# Nanobody variants against a Kocuria pyridoxamine 5'-phosphate oxidase family protein

Our target is a pyridoxamine 5'-phosphate oxidase family protein from Kocuria: MDKDILHPDPMPEHDEPQDQAPAEPLSDEQCWELLGESRFGRLGTRDGDEIEITPVNFIADDGKLYFRSARGSKLLRLTLYSQVAFEVDHVAGGQAWSVIVRGHARTLTDPKDLERFERLDLRPWLDTMKLEVVEIDPYKVTGRRFSLQG

Our starting nanobody, numbered sequentially along its chain, is: DVQLVESGGGLVQPGGSLRLSCAASGFTFSSYAMGWFRQAPGKEREFIGAISRRGSLSYYAISERGRFTISRDNSKNTLYLQMNSLRPEDTAVYYCAATRGGLHDLENQENIDYWGQGTLVTVSS

Structure prediction before any mutation:
């Protein structure tokens, strides 16, 4: 992307409709760079007819997302039940970005997968709580950029 | 050991263009988000814009949208600022900045790990 959002409205203040700059789609590369620079997001799961949104600490690596969840928790069960959505956003410099990931989750059980996860920059949980490592395998990633009025 | 050295400043006429460079050494350039700030005489240092580690995302202060373009070349450890349609109000010392944080941390000066020494840009007829 060689240009940021332009603000070219040169003219009559009173007769113009309230103009919102359209959301600009982000490329796949941009979405993954934003995910890689983030550690906090929101996981969407389905609980019957209800949609649950849960804040999680996560890390993106090699086209996947990872987070920890307590064994036996409601969150873990809902995450493995159906497809999930995951959202990350930021607001800075009068602009906002949002990335939505849709995917399927599994727990990591293979020692090689767990060893690789431990080398990522997401510290292990060291108390008595037993945690599962959850991998989200995306099937759709979309991102949007917005210009915000101050 | 860490250095950020800006260059390309100078005198330019209103309406003109100027390209600043920031050469980085002493750290892994591609691991840092980068940004530009400026400080006009008698004013506080202000944020111009930022670019992500791999250069795929950039954003700018609202007041500077459309005239300035930030780019980086990780193979040369160099950050750039292209400034077009320059005005006397753009006269300032321009600084590059680096953070190990994310792209969005650059707007807050407290999150900056390294600063350049600055290069003077004067816009005057």
């Amino acid at each position: 992307m060689d240009k940021d959002i332009l603000h070219p409205d040169p003219m009559p203040e009173h007769d113009e409709p309230q103009d919102q700059a359209p959301a600009e789609p982000l490329s796949d590369e941009q979405c993954w760079e934003l995910l890689g620079e983030s550690r906090f997001g929101r996981l969407g799961t389905r609980d019957g007819d209800e949609i649950e949104i849960t804040p999680v600490n996560f890390i993106a690596d090699d086209g996947k997302l990872y987070f920890r969840s307590a064994r036996g928790s409601k969150l873990l069960r809902l995450t493995l039940y159906s497809q999930v959505a995951f959202e990350v956003d930021h607001v800075a410099g009068g602009q906002a970005w949002s990335v939505i990931v849709r995917g399927h989750a599994r727990t990591l059980t293979d020692p090689k997968d767990l060893e690789r996860f431990e080398r990522l920059d997401l510290r292990p949980w060291l108390d008595t709580m037993k945690l599962e490592v959850v991998e989200i395998d995306p099937y759709k990633v979309t991102g949007r950029r917005f210009s915000l009025q101050g | 050991d860490v250095q950020l050295v800006e260059s390309g400043g100078g005198l330019v006429q209103p309406g003109g263009s100027l390209r600043l460079s920031c050469a980085a050494s002493g750290f892994t350039f591609s691991s840092y988000a980068m940004g530009w700030f400026r400080q006009a005489p008698g004013k506080e240092r202000e944020f111009i814009g930022a670019i992500s580690r791999r250069g795929s995302l950039s954003y700018y202060a609202i007041s500077e949208r459309g005239r300035f373009t930030i780019s980086r070349d990780n193979s040369k450890n160099t950050l750039y600022l292209q400034m077009n349609s320059l005005r006397p109000e753009d006269t300032a010392v321009y600084y590059c900045a680096a953070t190990r944080g994310g792209l969005h941390d650059l707007e807050n000066q407290e999150n900056i790990d390294y600063w350049g020494q600055g290069t003077l840009v004067t816009v005057s007829s």

Every structure and outcome here is a computed prediction, and none has been tested by experiment.

## CDR2 and the target helix

We begin with R54K in the binder's CDR2, and scoring it suggests essentially unchanged binding. Lysine, like arginine, lies against target E33 and hydrogen bonds to it through the backbone, although binder S56 stops packing against target Q30. One long, positive side chain seems able to stand in for another beside this acidic helix. The starting design remains the running best.

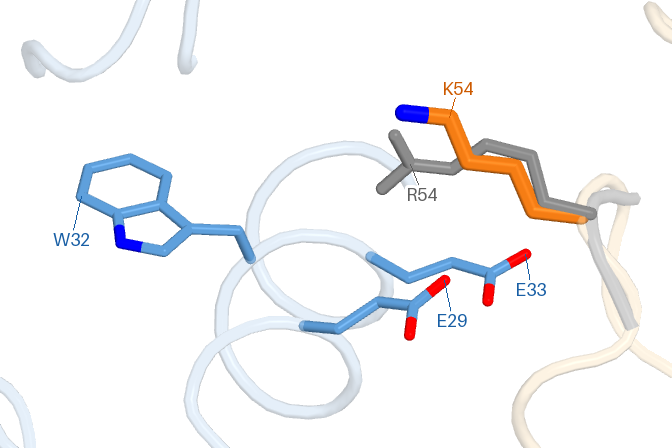
R54K near target E29, W32 and E33, with the old side chain gray, the new one orange and the target's residues blue. Only one of the repeated predictions is pictured each time, with dashes for its possible hydrogen bonds; some don't hold up in repeat predictions, and the text doesn't count them.

Next comes L57T, which, from what the model says, likely diminishes binding. Binder L57 rests on Q30 and L34 of the target helix. The variant cannot be placed reliably, so we can only infer that the shorter, more polar threonine covers that patch less well. We keep leucine.

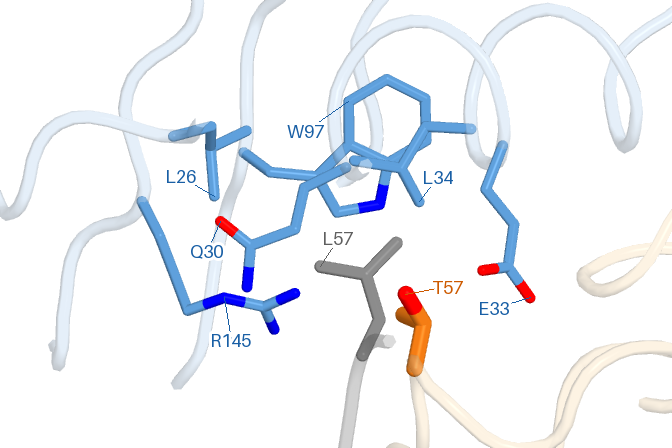
L57T with target Q30, E33, L34 and W97.

Now take G55D with S58W. Basically, the pair pushes predicted binding downward. Binder G55 only grazes target E33, while the backbone of S58 hydrogen bonds to target R145. The new contacts are uncertain. Aspartate may be repelled by E33, or tryptophan may be too bulky, but we cannot separate the two, and neither is kept.

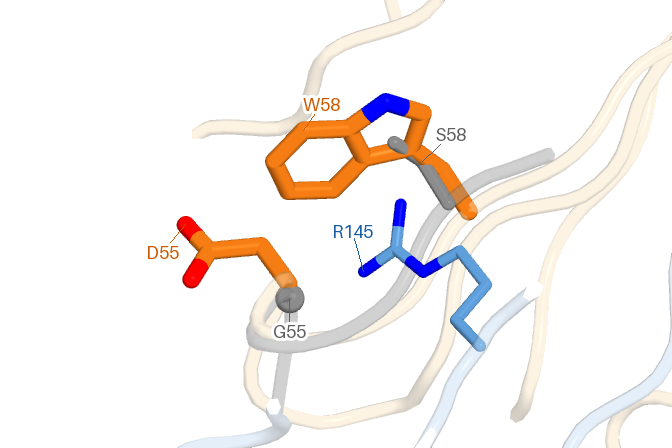
S58W and G55D, shown with target R145.

The next variant combines S52N and R54Y, and all told it is predicted to bind more weakly. Both original residues touch target E33 and hydrogen bond to it. With no dependable structure for the variant, we might suspect that asparagine spoils the serine's bonding geometry, or that tyrosine removes a useful positive charge. The running best stands.

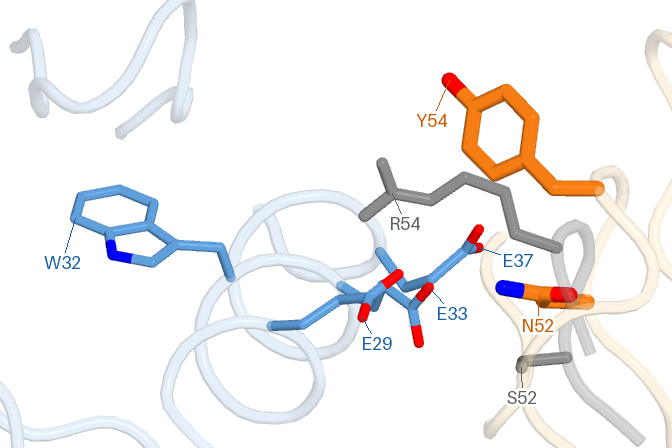
S52N and R54Y beside target E29, W32, E33 and E37.

What about S52N with Y59F? The computed outcome is a loss of binding. Binder Y59 lies on a second patch, target A92, G93 and W97, and phenylalanine keeps its ring while dropping the hydroxyl. The model does not settle on an arrangement for this variant. S52N has now appeared in two weaker variants, which casts suspicion on it without clearing Y59F. We leave both behind.

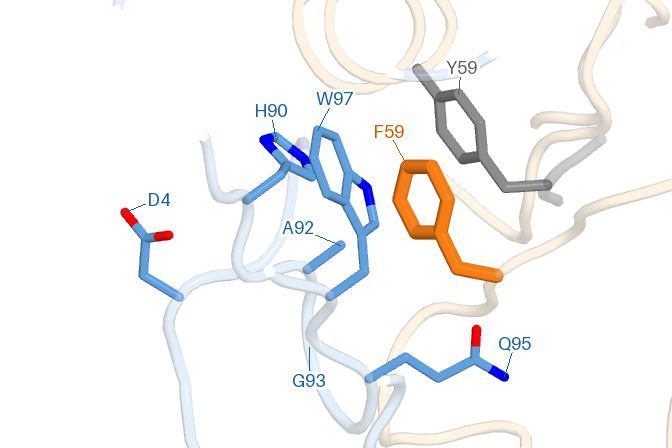
Y59F among target H90, A92, G93 and W97.

Scoring R54K together with S58K suggests poorer binding. Because R54K alone makes little difference, S58K or the combination is the likely cause. There are no trustworthy new contacts to inspect, but binder S58 bonds through its backbone to target R145, and a lysine there could bring like charges together. We stay with the starting design.

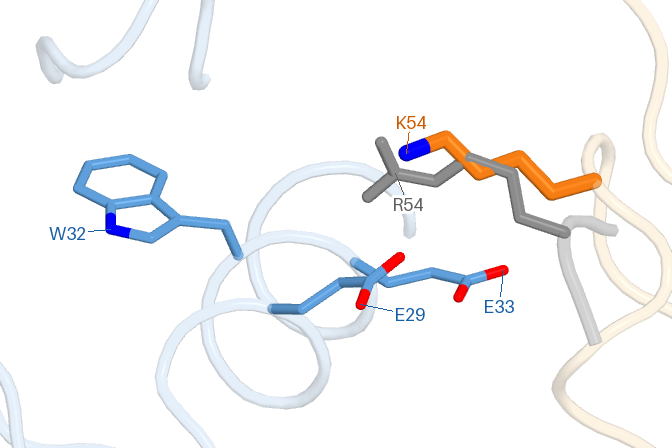
R54K alongside target E29, W32 and E33.

## CDR2 and CDR3 across helix and strands

We turn to S56H in CDR2 with H104K in CDR3, a pair that, according to the model, likely enhances binding. Binder H56 keeps the serine's packing against target E29 and Q30 and its backbone bonds to Q30 and E33, while trading a side-chain hydrogen bond to E33 for packing. Binder K104 touches target H90, as the histidine does in the starting design. Elsewhere, binder L57 gains contact with E33, and S58 loses its bond to target R145.

The gain could come from fuller coverage of the helix or from added positive charge near an acidic surface, so neither replacement gets sole credit. Both enter the running best.

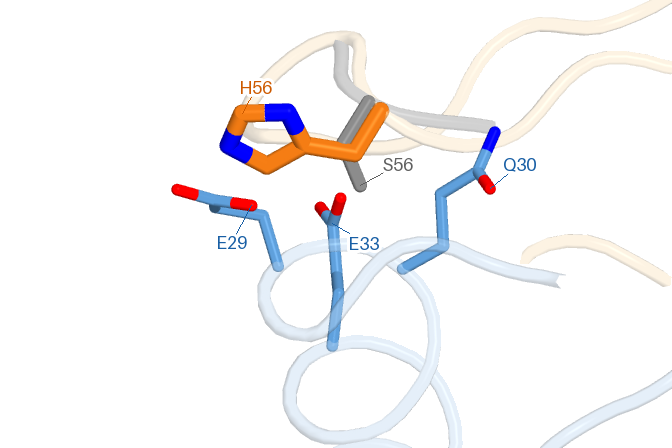
S56H with target E29, Q30 and E33.

On that background, R53E pushes predicted binding downward. Binder R53 makes a backbone hydrogen bond to target E33 and a salt bridge with target E37. Although the variant's geometry is unresolved, reversing the charge presumably turns that attraction into repulsion. Arginine stays.

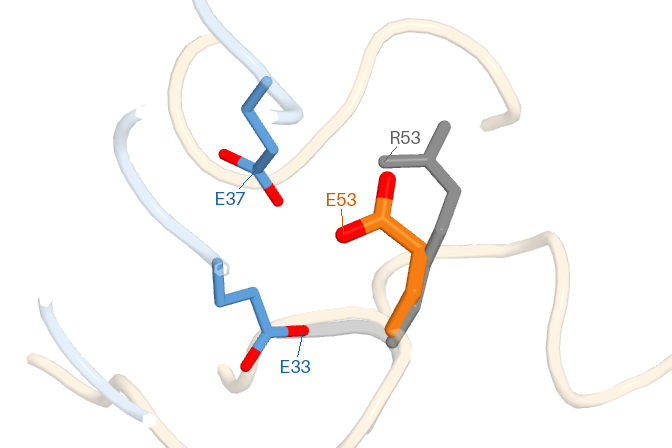
R53E beside target E33 and E37.

Over in CDR3, the E107L variant is expected to bind more weakly. Binder E107 touches target A92 and hydrogen bonds to the backbone of G93 in the adjoining loop. A leucine side chain cannot make that bond, which may explain the result, though we cannot say where it ends up. We retain glutamate.

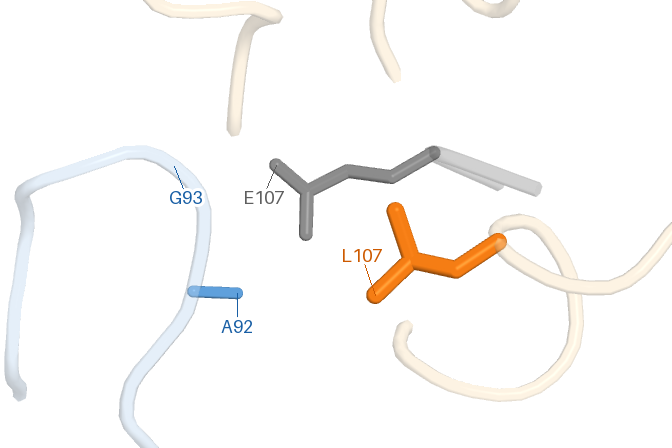
E107L near target A92 and G93.

For S52H with K104Q, the predicted outcome is a large loss of binding. In the running best, S52 hydrogen bonds to target E33 and K104 meets target H90; the variant has no reliable fit. Histidine may crowd a site suited to serine, and glutamine removes a positive charge. Either could matter, and we take neither.

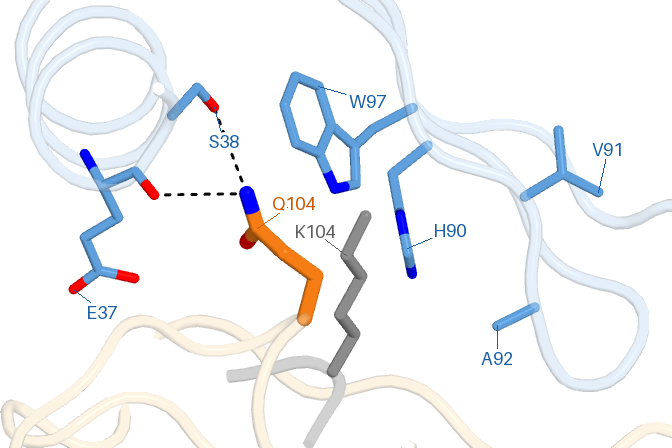
K104Q with target E37, H90, A92 and W97.

Scoring R54N on its own suggests much poorer binding. Asparagine could in principle keep arginine's backbone bond to target E33, but the model offers no firm structure to check. Since lysine is tolerated here, the likely requirement is length, positive charge or both. We hold on to R54.

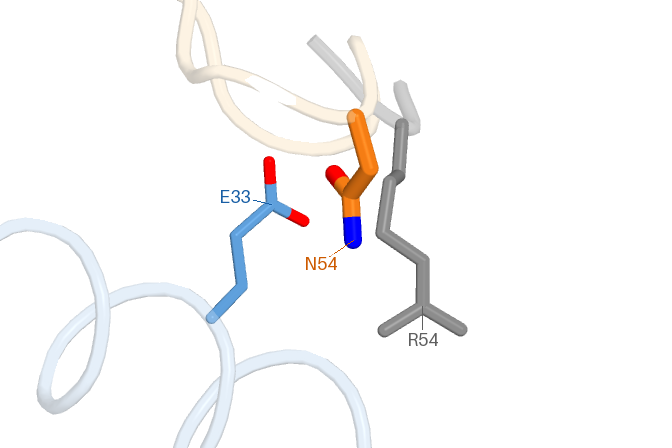
R54N next to target E33.

Now consider K104F, which the model says likely improves binding. Where lysine touches only target H90, phenylalanine reaches L34, H90, A92 and W97, although binder E107 no longer packs against A92. The ring appears to fill a largely nonpolar site spanning the target's helix and strands. As this is a single replacement, we can credit it directly, and F104 joins H56 in the running best.

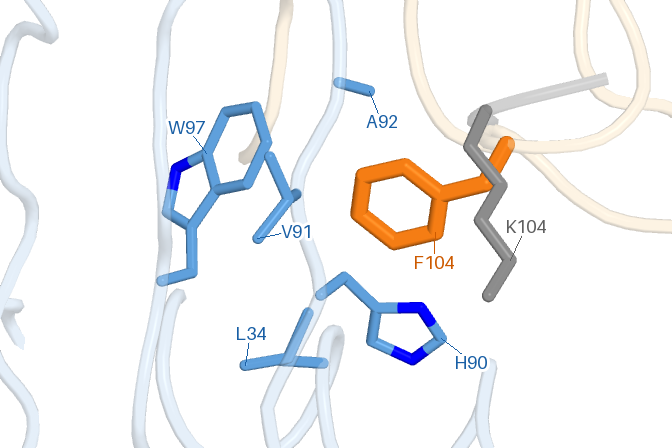
K104F among target L34, H90, A92 and W97.

Back in CDR2, R54Y with H56D pushes computed binding sharply downward. Binder R54 lies against target E33, and H56 covers E29, Q30 and E33. We have no credible placement for the variant, but it removes a positive charge and adds a negative one beside two glutamates. Repulsion and lost packing are both plausible, and neither replacement goes forward.

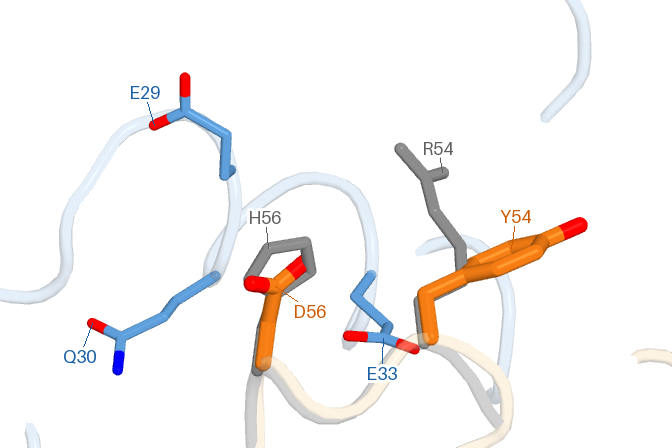
H56D and R54Y with target E29, Q30 and E33.

Then comes F104L, and all told this variant is predicted to bind far more weakly. Leucine is hydrophobic too, yet the model cannot seat the variant with confidence. Our inference is that spanning target L34, H90, A92 and W97 calls for the broad, flat ring of phenylalanine, which we keep.

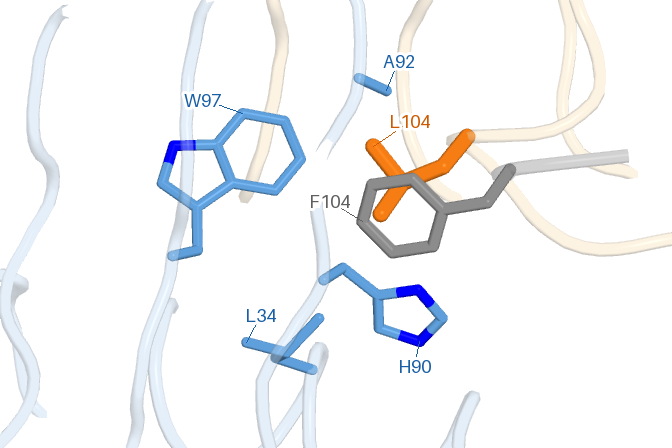
F104L among target L34, H90, A92 and W97.

## Around target E33 and E37

We revisit R54K, now with H56 and F104 in place, and the predicted outcome is no real change in binding. Lysine again preserves both the packing and the backbone bond to target E33. The tolerance therefore holds in two backgrounds, and the running best keeps arginine.

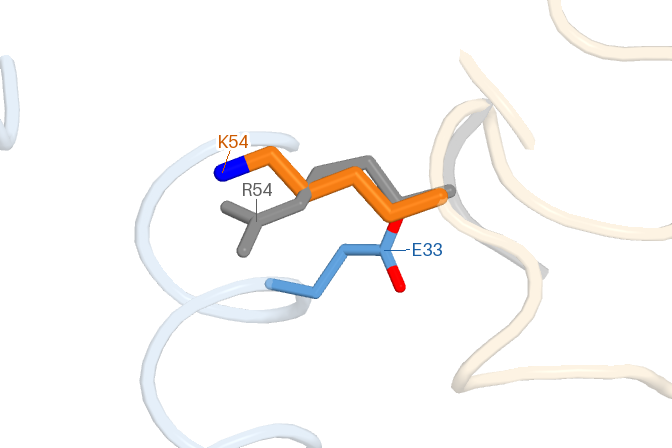
R54K next to target E33.

Scoring L103F in CDR3 suggests better binding. Leucine and phenylalanine both lean on target E37 and hydrogen bond to it through the backbone, so the contacts alone do not explain the gain. The larger ring may simply cover more surface. F103 is carried forward.

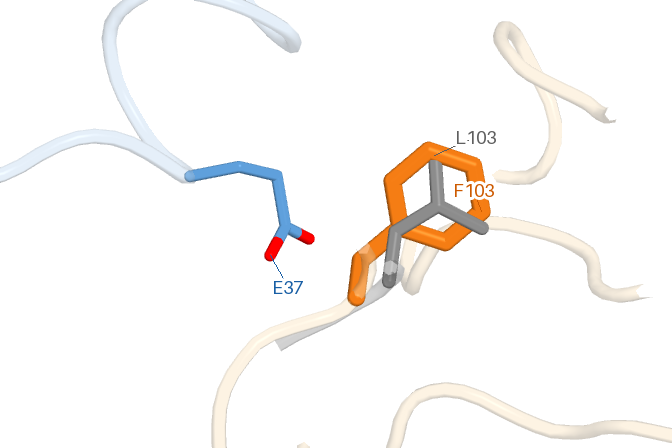
L103F beside target E37.

## The whole interface

The best design overall carries S56H, L103F and H104F relative to the start: DVQLVESGGGLVQPGGSLRLSCAASGFTFSSYAMGWFRQAPGKEREFIGAISRRGHLSYYAISERGRFTISRDNSKNTLYLQMNSLRPEDTAVYYCAATRGGFFDLENQENIDYWGQGTLVTVSS

Its predicted binding is far better than the starting design's, with moderate confidence in the modelled interface. In this complex, binder H56 also makes a side-chain hydrogen bond to target E33, F104 extends to target E37, and binder E107 no longer figures among the contacts.

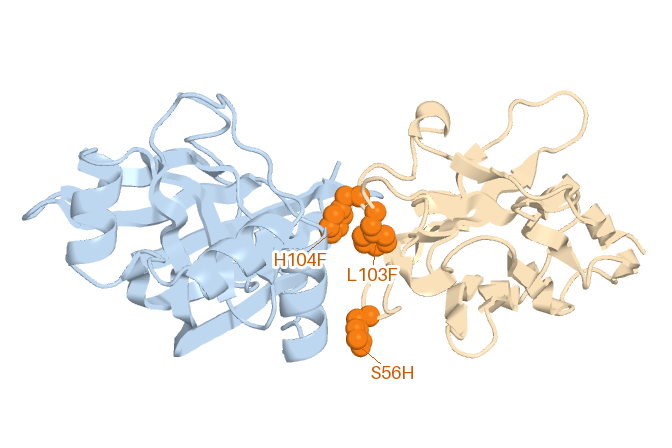
The whole final complex, with the target pale blue, the binder pale orange and the side chains that differ from the start as orange spheres.

So what does this target want from a binder? Along its acidic helix, the predictions favor a CDR2 gathered around target E33: a small hydrogen-bonding serine at 52, arginine at 53 to pair with target E37, arginine or lysine at 54, and leucine at 57 against target L34. Histidine suits 56, though its benefit is seen only alongside another replacement.

In CDR3, they favor phenylalanine at 103 over target E37, and again at 104, where the ring links target L34 to H90, A92 and W97. Binder Y59 shares that strand surface, framework I62 and R65 touch target G94 and Q95, and glutamate fares better than leucine at binder position 107.

The predictions argue against reversing the charge at 53, putting short polar side chains at 54 or 57, and trading the ring at 104 for leucine. More tentatively, because the evidence comes from paired replacements, they also discourage larger residues at 52 or 58 and acidic ones at 55 or 56.